# Design review: a minibinder for a Bacillaceae DUF309 protein

The starting design is a helical minibinder of 68 residues, set against a mostly helical face of a DUF309 domain-containing protein from Bacillaceae. Every structure and binding outcome here is a computed prediction, with no experimental measurement behind it.

Target sequence: MYDEAYIEYLTNLLGTRDYFECHEILEEHWKKELPLDRHSIWVAFIQLAVSLYHQRRGNMKGALRLITKSIHKFHLHENKIEHYGLDKEKLLQLLDTLKLKIENQQPYQSIFLPIKDQKLIKLVKAKCQQLNCTFHGTSNLSDEYLVHKHIMRHRK

Starting binder: RRRRRRRLSPEERRALLAFVKAMLEEHLAAGAADDDLFTPEEIEAVRAAEPDGFDEDLVLRVYDRLMH

Predicted starting complex, target first:
């Protein structure tokens, strides 16, 4: 059984590609329990989304900082990754590859998470359909740039 | 538009400050590539902050920088 916030996070991470929304959703979820757990796996997922947010806007220093922290936290929870419906080995390799791309200043490309649980795939696909986006759709950089600039100008 | 936070309960204030203090010290100890993310004045203000009377706007700004 997956938390609704996690399904919504994945929908935005992999469908809408709205990484700012990803962080808003999971940060709100993570804050529901006090005291705040700075080592939570939720923080690892948040930091992944924030790293992609920075990479896409050209802030490679911020992107590297966040992906590095995210990888560390996924390793702290290595034995729990498959509880989140993900293939552990493929996820950790994906994250290492992303970090190398950021270190080498390679251009942003949409990532594809290794979701192993078909029930989770169905839930995320249903949400993507509701939002008129494609599960694991590739980003049109021009469209994502325009959306990103619009969102940044309206963050008031 | 970022949603404006409601006033924090005393429990939420204590949790926020404790998190920010711990996270800031971890960040400073790591010597990360973003070493100058905070001014000395910001660091000292967070270190000196007390749970019952701290500048929420300052601590939230440090929180945002640490998390984002």
């Amino acid at each position: 059984m997956y938390d609704e916030a996690y399904i919504e996070y994945l929908t935005n991470l992999l469908g809408t590609r709205d990484y700012f929304e990803c962080h808003e959703i999971l940060e709100e979820h993570w804050k529901k329990e006090l005291p705040l757990d700075r080592h939570s796996i939720w923080v690892a997922f948040i930091q992944l989304a924030v790293s992609l947010y920075h990479q896409r806007r050209g802030n490679m220093k911020g992107a590297l900082r966040l992906i590095t922290k995210s990888i560390h936290k996924f390793h702290l929870h290595e034995n729990k990754i498959e509880h989140y419906g993900l293939d552990k080995e493929k996820l950790l390799q994906l994250l290492d590859t992303l970090k190398l791309k950021i270190e080498n200043q390679q251009p942003y490309q949409s990532i594809f998470l290794p979701i192993k649980d078909q029930k989770l795939i169905k839930l995320v696909k249903a949400k993507c359909q509701q939002l008129n986006c494609t599960f694991h759709g590739t980003s049109n950089l021009s469209d994502e740039y325009l959306v990103h600039k619009h969102i940044m100008r309206h963050r008031k | 538009r970022r949603r404006r936070r409601r006033r924090l309960s005393p429990e939420e204030r204590r949790a926020l400050l404790a998190f920010v203090k711990a996270m800031l010290e971890e960040h400073l100890a790591a010597g990360a590539a973003d070493d100058d993310l905070f001014t000395p004045e910001e660091i000292e203000a967070v270190r000196a902050a007390e749970p019952d009377g701290f500048d929420e706007d300052l601590v939230l700004r440090v929180y945002d920088r640490l998390m984002h």

The binder's first helix lies along the target's Trp30 and a loop carrying Leu34, Leu36 and Arg38. Its third helix and last residue meet the target's His23, Glu27, Trp30, Lys31 and His54, while binder Asp34 forms a salt bridge with target Arg65. Each design mutates the parent, meaning the best binder so far, and only an improvement replaces it.

## 1. Position 68

The mutation is His68 to Met, at the binder's C-terminus. The histidine hydrogen-bonds to target His23 and Glu27, rests against His23, and makes a backbone hydrogen bond with His54.

The model suggests much higher affinity, and this design becomes the parent. Met68 keeps the backbone bond and nestles against target Phe20, His23, Val50 and Tyr53. Filling this largely nonpolar pocket with a flexible hydrophobic chain appears to be worth more than the lost hydrogen bonds.

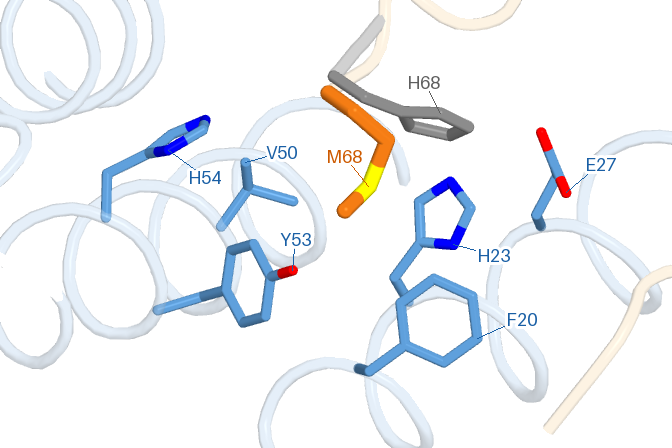
His68 to Met near target Phe20, His23, Val50 and Tyr53, with the old side chain gray, the new one orange and target residues blue. In every panel, a dashed line is a polar contact in that particular model; the text follows the consensus of the predictions, so the two can differ.

## 2. Positions 4, 11 and 26

The mutations are Arg4 to Ser, Glu11 to Arg and Glu26 to Ala. Arg4 has no lasting contact; in the first helix, Glu11 leans on target Leu34 and Glu26 pairs with target Arg38.

The predicted verdict is an impaired binder. Ser4 stays free, and Arg11 keeps the Leu34 contact while adding a hydrogen bond to its backbone. Ala26, however, only grazes Arg38, and binder Ala22 loses its hold there. The missing salt bridge is a plausible cause, though not isolated here.

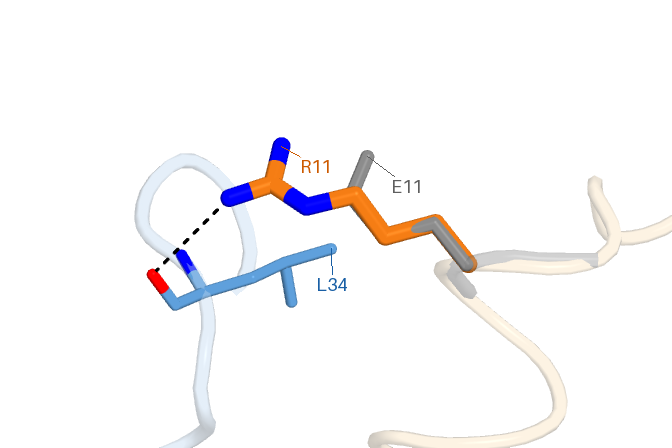
Glu11 to Arg beside target Leu34, with the old binder overlaid on the new pose.

## 3. Positions 1, 26 and 63

This design changes Arg1 to Leu, Glu26 to Pro and Tyr63 to Phe. Arg1 has no regular partner, and Glu26 bridges to target Arg38. Tyr63, in the third helix, hydrogen-bonds to target Glu27 and lies against Glu27, Trp30 and Lys31.

Against the parent, it is predicted to be a far poorer binder. No reliable pose emerges, so new contacts are unknown. Proline may distort the first helix as well as removing a charge, and phenylalanine lacks tyrosine's hydrogen-bonding hydroxyl.

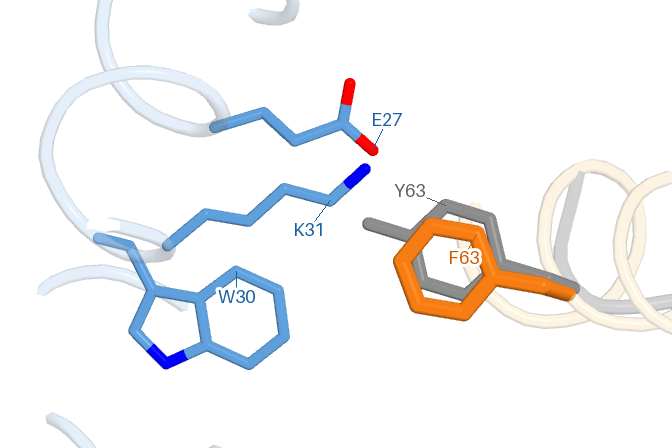
Tyr63 to Phe, overlaid on the parent's pose near target Glu27, Trp30 and Lys31.

## 4. Positions 19, 50 and 67

Here the mutations are Phe19 to Leu, Glu50 to Phe and Met67 to Val. Phe19 sits against target Trp30, Leu36 and Arg38, Met67 also touches Trp30, and Glu50 is an unengaged loop residue.

The variant is expected to bind much less readily, and its placement is uncertain. Both hydrophobic side chains at Trp30 shrink together, which may leave that ring poorly covered.

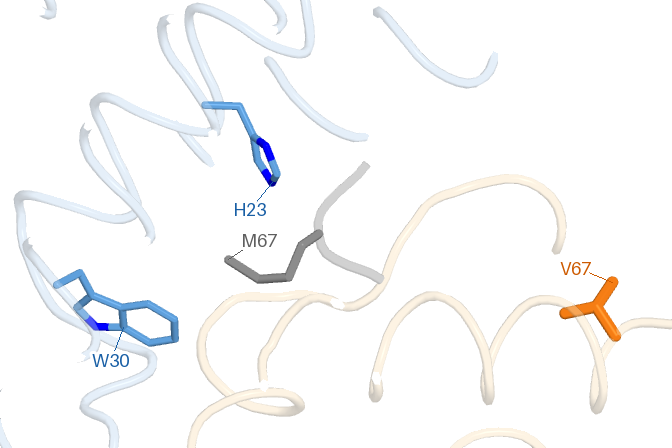
Met67 to Val, overlaid on the parent's pose near target His23 and Trp30.

## 5. Position 26

Glu26 to Ala is now made alone, at the residue that forms a salt bridge with target Arg38.

The model suggests lower affinity. Ala26 scarcely reaches Arg38, and binder Ala22 again loses its contact. The acid probably both balances the arginine and holds it against the helix, and its removal could account for the decline in design 2.

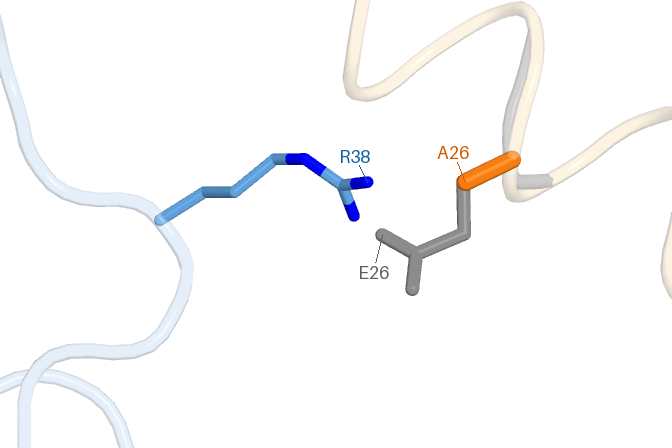
Glu26 to Ala beside target Arg38, with the old binder overlaid on the new pose.

## 6. Position 67

The mutation is Met67 to Ile, where the methionine rests on target Trp30.

The computed verdict is a weaker binder. Ile67 gives up Trp30 and merely brushes target His23, Glu27, Val50 and Leu66. Hydrophobicity alone seems insufficient: a shorter, β-branched chain apparently cannot reach the ring as methionine does. The valine in design 4 may share that problem.

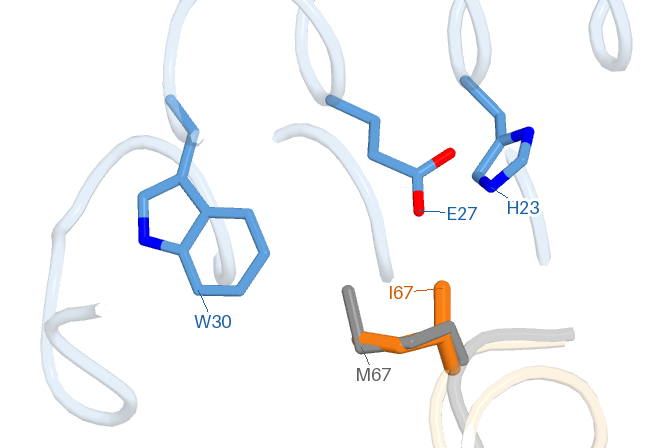
Met67 to Ile near target His23, Glu27 and Trp30.

## 7. Positions 3, 15 and 68

This design changes Arg3 to Tyr, Ala15 to Tyr and Met68 to Ser. In the parent, Arg3 forms a salt bridge with target Glu27, Ala15 touches target Leu34, and Met68 occupies the pocket by target Phe20.

It is predicted to bind far more poorly than the parent, with no dependable pose. Serine is probably too small and polar for the pocket, but the lost charge pair or crowding at Leu34 could also matter.

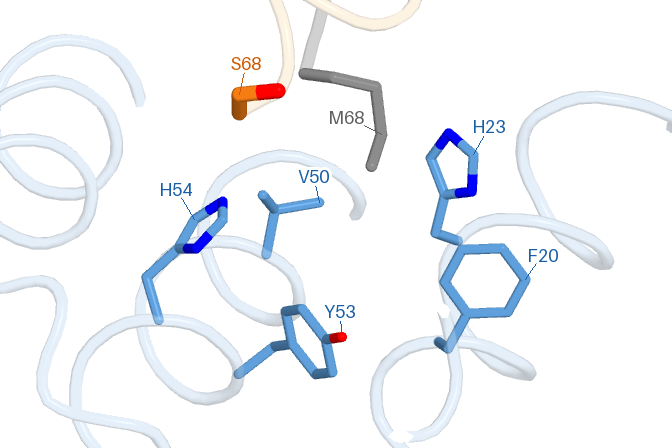
Met68 to Ser near target Phe20, His23, Val50, Tyr53 and His54.

## 8. Positions 3, 11 and 63

The mutations are Arg3 to Asn, Glu11 to Leu and Tyr63 to Leu. Arg3 and Tyr63 both engage target Glu27, Tyr63 also covers Trp30 and Lys31, and Glu11 meets Leu34.

The binder is now expected to engage the target far less readily, and cannot be placed with confidence. Removing a salt bridge and a hydrogen bond to Glu27, along with an aromatic ring, offers a likely explanation.

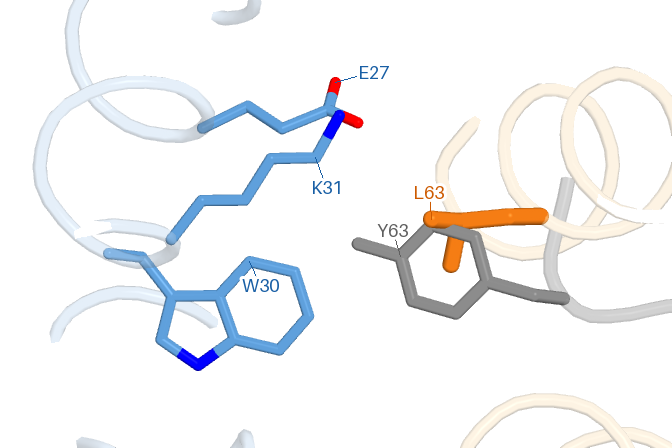
Tyr63 to Leu near target Glu27, Trp30 and Lys31.

## 9. Position 5

The mutation is Arg5 to Tyr, in the N-terminal tail. This arginine lies near the like-charged target Lys31 in the starting design but has no stable contact in the parent.

The model leaves affinity about where it was, and the parent stands. Tyr5 finds no partner either, so the position seems to contribute little.

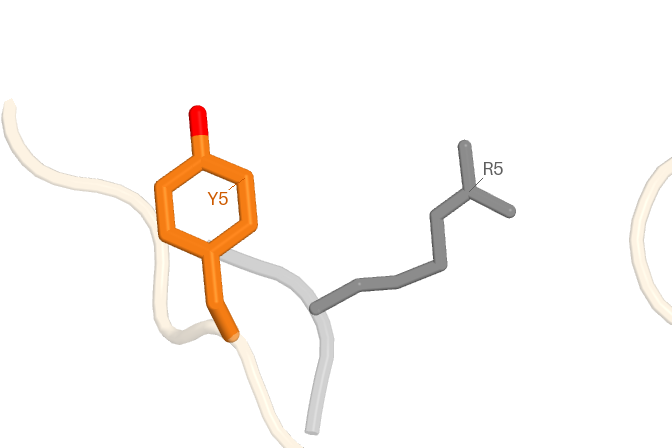
Arg5 to Tyr, with no target residue close enough to draw.

## 10. Positions 1, 12 and 22

Here Arg1 goes to Lys, Glu12 to Lys and Ala22 to Leu. Arg1 is unengaged, Glu12 skims target Leu34, and Ala22 sits against target Arg38.

The predicted verdict is a severely impaired binder, lacking a trustworthy pose. Leucine may crowd Arg38, or Lys12 may bring an unwelcome charge near target Lys31; the effects cannot be separated.

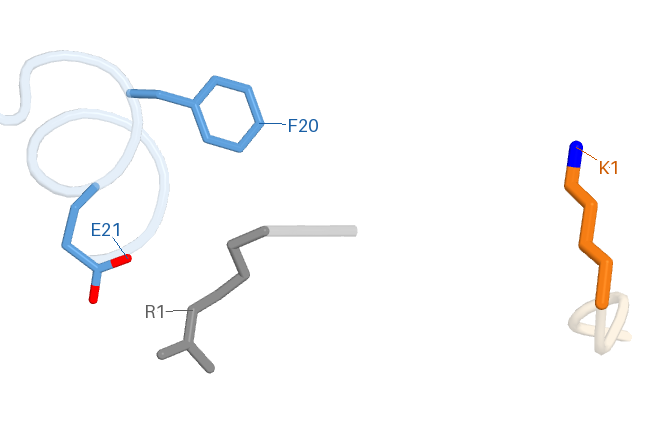
Arg1 to Lys, overlaid on the parent's pose near target Phe20 and Glu21.

## 11. Positions 15, 19 and 22

The mutations are Ala15 to Leu, Phe19 to Gln and Ala22 to Glu, along one face of the first helix. Ala15 meets target Leu34, Phe19 meets Trp30, Leu36 and Arg38, and Ala22 meets Arg38.

Compared with the parent, predicted binding is much poorer, and the pose is unresolved. Replacing the aromatic ring with a polar amide while enlarging both flanking alanines probably spoils a close fit.

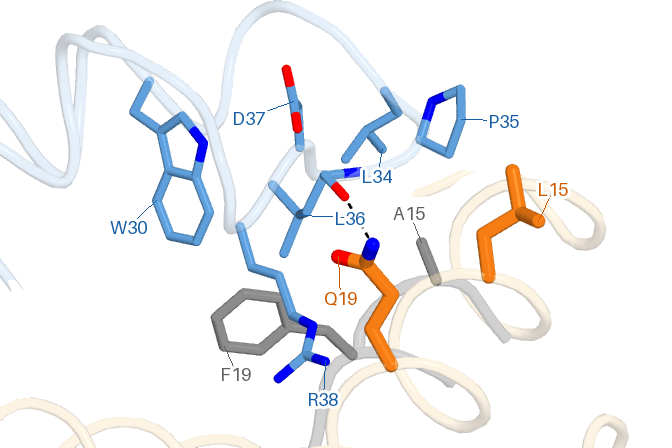
Phe19 to Gln and Ala15 to Leu near target Trp30, Leu34, Leu36 and Arg38.

## 12. Positions 15, 27 and 65

This design changes binder Ala15 to Leu, His27 to Thr and Arg65 to His. Ala15 rests on target Leu34. His27 lightly touches target Arg65 and Lys69, and the binder's own Arg65 grazes target Arg65.

It is expected to bind much less readily, with no convincing pose. Since the other two residues make only marginal contacts, bulk at position 15 is a reasonable suspect, though unproven.

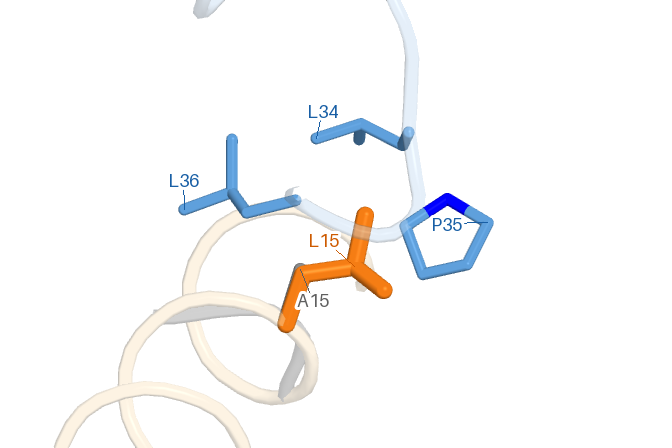
Ala15 to Leu, overlaid on the parent's pose near target Leu34, Pro35 and Leu36.

## 13. Positions 47, 66 and 68

The mutations are binder Arg47 to Glu, Leu66 to Phe and Met68 to Arg. Arg47, in the second helix, has no steady partner, Leu66 brushes target Arg65, and Met68 fills its pocket.

The model suggests much lower affinity, and the pose shifts. Arg68 keeps His23 and His54 and forms salt bridges with target Glu24 and Glu27, but leaves Phe20, Val50 and Tyr53. Phe66 meets target Lys69 and makes a backbone hydrogen bond with Gln47, while Glu47 stays free. Binder Met67 gains target Val43, and Tyr63 loses target Lys31. The new contacts apparently cannot make up for the vacated pocket and the shift.

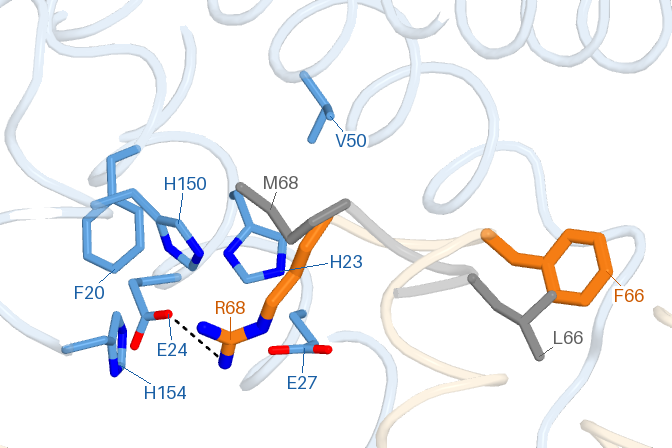
Met68 to Arg and Leu66 to Phe near target Phe20, His23, Glu24, Glu27 and Val50.

## 14. Positions 1, 19 and 68

Here Arg1 goes to Thr, Phe19 to Asp and Met68 to Tyr. Arg1 has no fixed contact, Phe19 lies on target Trp30, Leu36 and Arg38, and Met68 sits among target Phe20, His23, Val50 and Tyr53.

The computed verdict is a greatly weakened binder without a settled pose. Aspartate puts a charge on a mostly nonpolar patch, and tyrosine may be too bulky or rigid for the pocket.

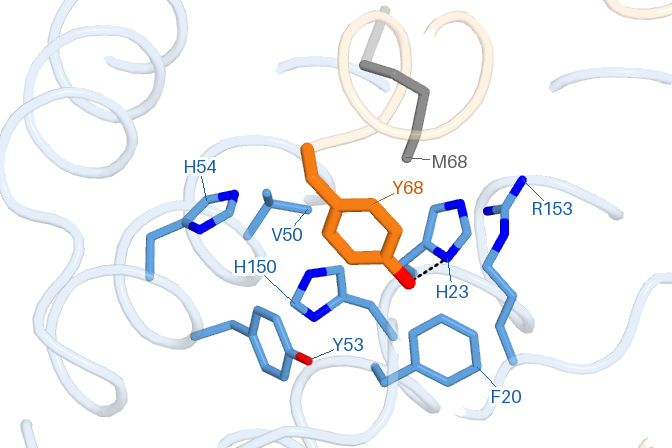
Met68 to Tyr near target Phe20, His23, Val50, Tyr53 and His54.

## 15. Positions 1, 5 and 23

The mutations are Arg1 to Lys, Arg5 to Tyr and Met23 to Asp. Neither tail arginine holds the target steadily, while Met23, in the first helix, lies against target Arg38.

The result is predicted to be a better binder, and all three mutations pass into the new parent. Asp23 forms a salt bridge with Arg38, whereas Lys1 and Tyr5 have no stable contacts. Since Arg5 to Tyr was neutral alone, the new charge pair is the likeliest contributor, although Lys1 cannot be excluded.

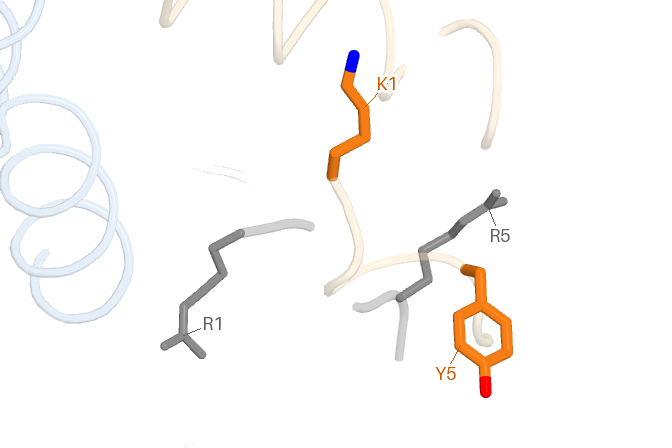
Arg1 to Lys and Arg5 to Tyr, with the old binder overlaid on the new pose and no target residue close enough to draw.

## 16. Position 4

The mutation is Arg4 to Ser, at a tail position with no persistent target contact.

The variant is expected to bind about as readily as before and is not carried forward. Ser4 only flicks against target Arg155, consistent with a position that matters little.

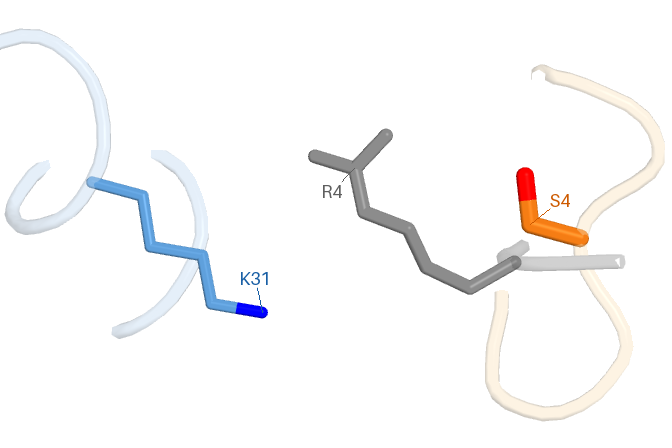
Arg4 to Ser, shown with target Lys31.

## 17. Positions 12, 26 and 65

This design changes binder Glu12 to Phe, Glu26 to Ala and Arg65 to Lys. Glu12 skims target Leu34, Glu26 pairs with target Arg38, and binder Arg65 grazes target Arg65.

The model suggests higher affinity, making this the parent. Phe12 spreads over target Lys31, Leu34 and Leu36, while Ala26 and Lys65 make only faint contact with target Arg38 and Arg65, respectively. The added nonpolar packing probably drives the gain, though it is not tested alone. Glu26 to Ala was harmful in design 5, but Asp23 now supplies an acid for Arg38 and may soften that loss.

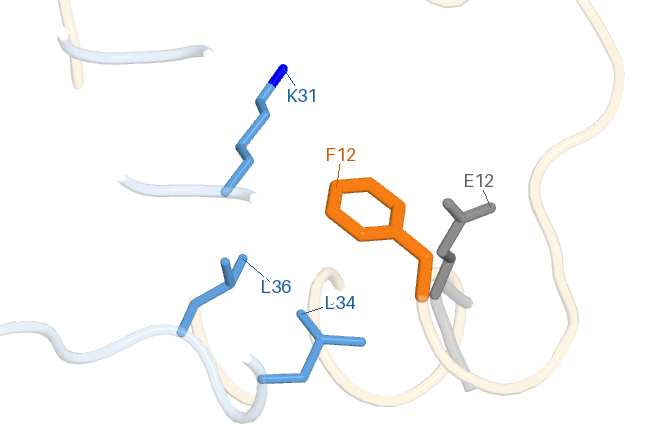
Glu12 to Phe near target Lys31, Leu34 and Leu36.

## 18. Positions 15, 19 and 68

The mutations are Ala15 to Phe, Phe19 to Gln and Met68 to Thr. Ala15 touches target Leu34, Phe19 covers Trp30, Leu36 and Arg38, and Met68 holds the pocket by Phe20.

The predicted verdict is a heavily impaired binder with no reliable pose. Two large hydrophobic contacts turn polar while a small residue grows, and any of these could be responsible.

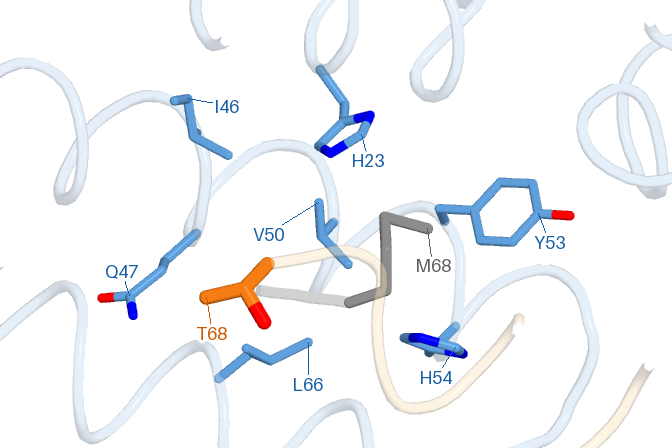
Met68 to Thr near target His23, Ile46, Val50, Tyr53 and His54.

## The resulting binder

Design 17 is the best overall, predicted to bind far better than the start and with a confidently modelled interface.

Its sequence: KRRRYRRLSPEFRRALLAFVKADLEAHLAAGAADDDLFTPEEIEAVRAAEPDGFDEDLVLRVYDKLMM

It carries Arg1 to Lys, Arg5 to Tyr, Glu12 to Phe, Met23 to Asp, Glu26 to Ala, Arg65 to Lys and His68 to Met. In this complex, binder Lys1 and Arg2 also form salt bridges with target Glu24, and binder His27 and Leu37 join Asp34 around target Arg65.

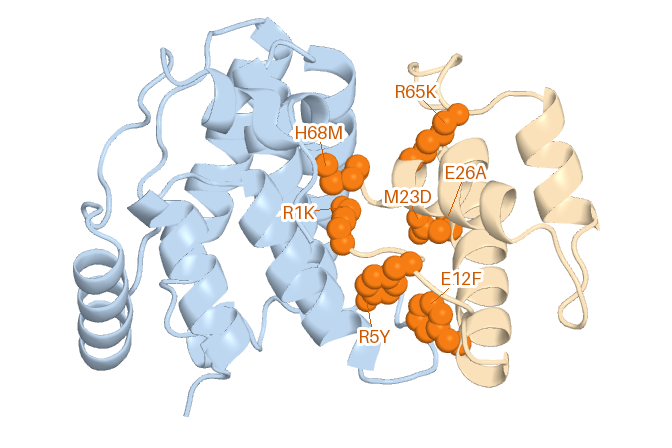
The whole final complex, with the target pale blue, the binder pale orange and side chains that differ from the start as orange spheres.

## What this target wants

The predictions most clearly favor a flexible hydrophobic residue, methionine, at binder position 68, in the pocket of target Phe20, His23, Val50 and Tyr53. Around target Trp30 they favor unbranched Met67, aromatic Phe19, and Tyr63, which also hydrogen-bonds to target Glu27. Target Arg38 appears to want an acid from binder position 23 or 26, and the patch of target Lys31, Leu34 and Leu36 seems to welcome an aromatic ring at position 12. Tail positions 4 and 5 look tolerant.

The predictions disfavor β-branching at position 67 and leaving Arg38 without an acidic partner. They also argue against enlarging Ala15 or Ala22, replacing Phe19 or Tyr63, trading Met68 for a polar residue, and putting proline in the first helix, though each of these warnings rests largely on designs with several mutations.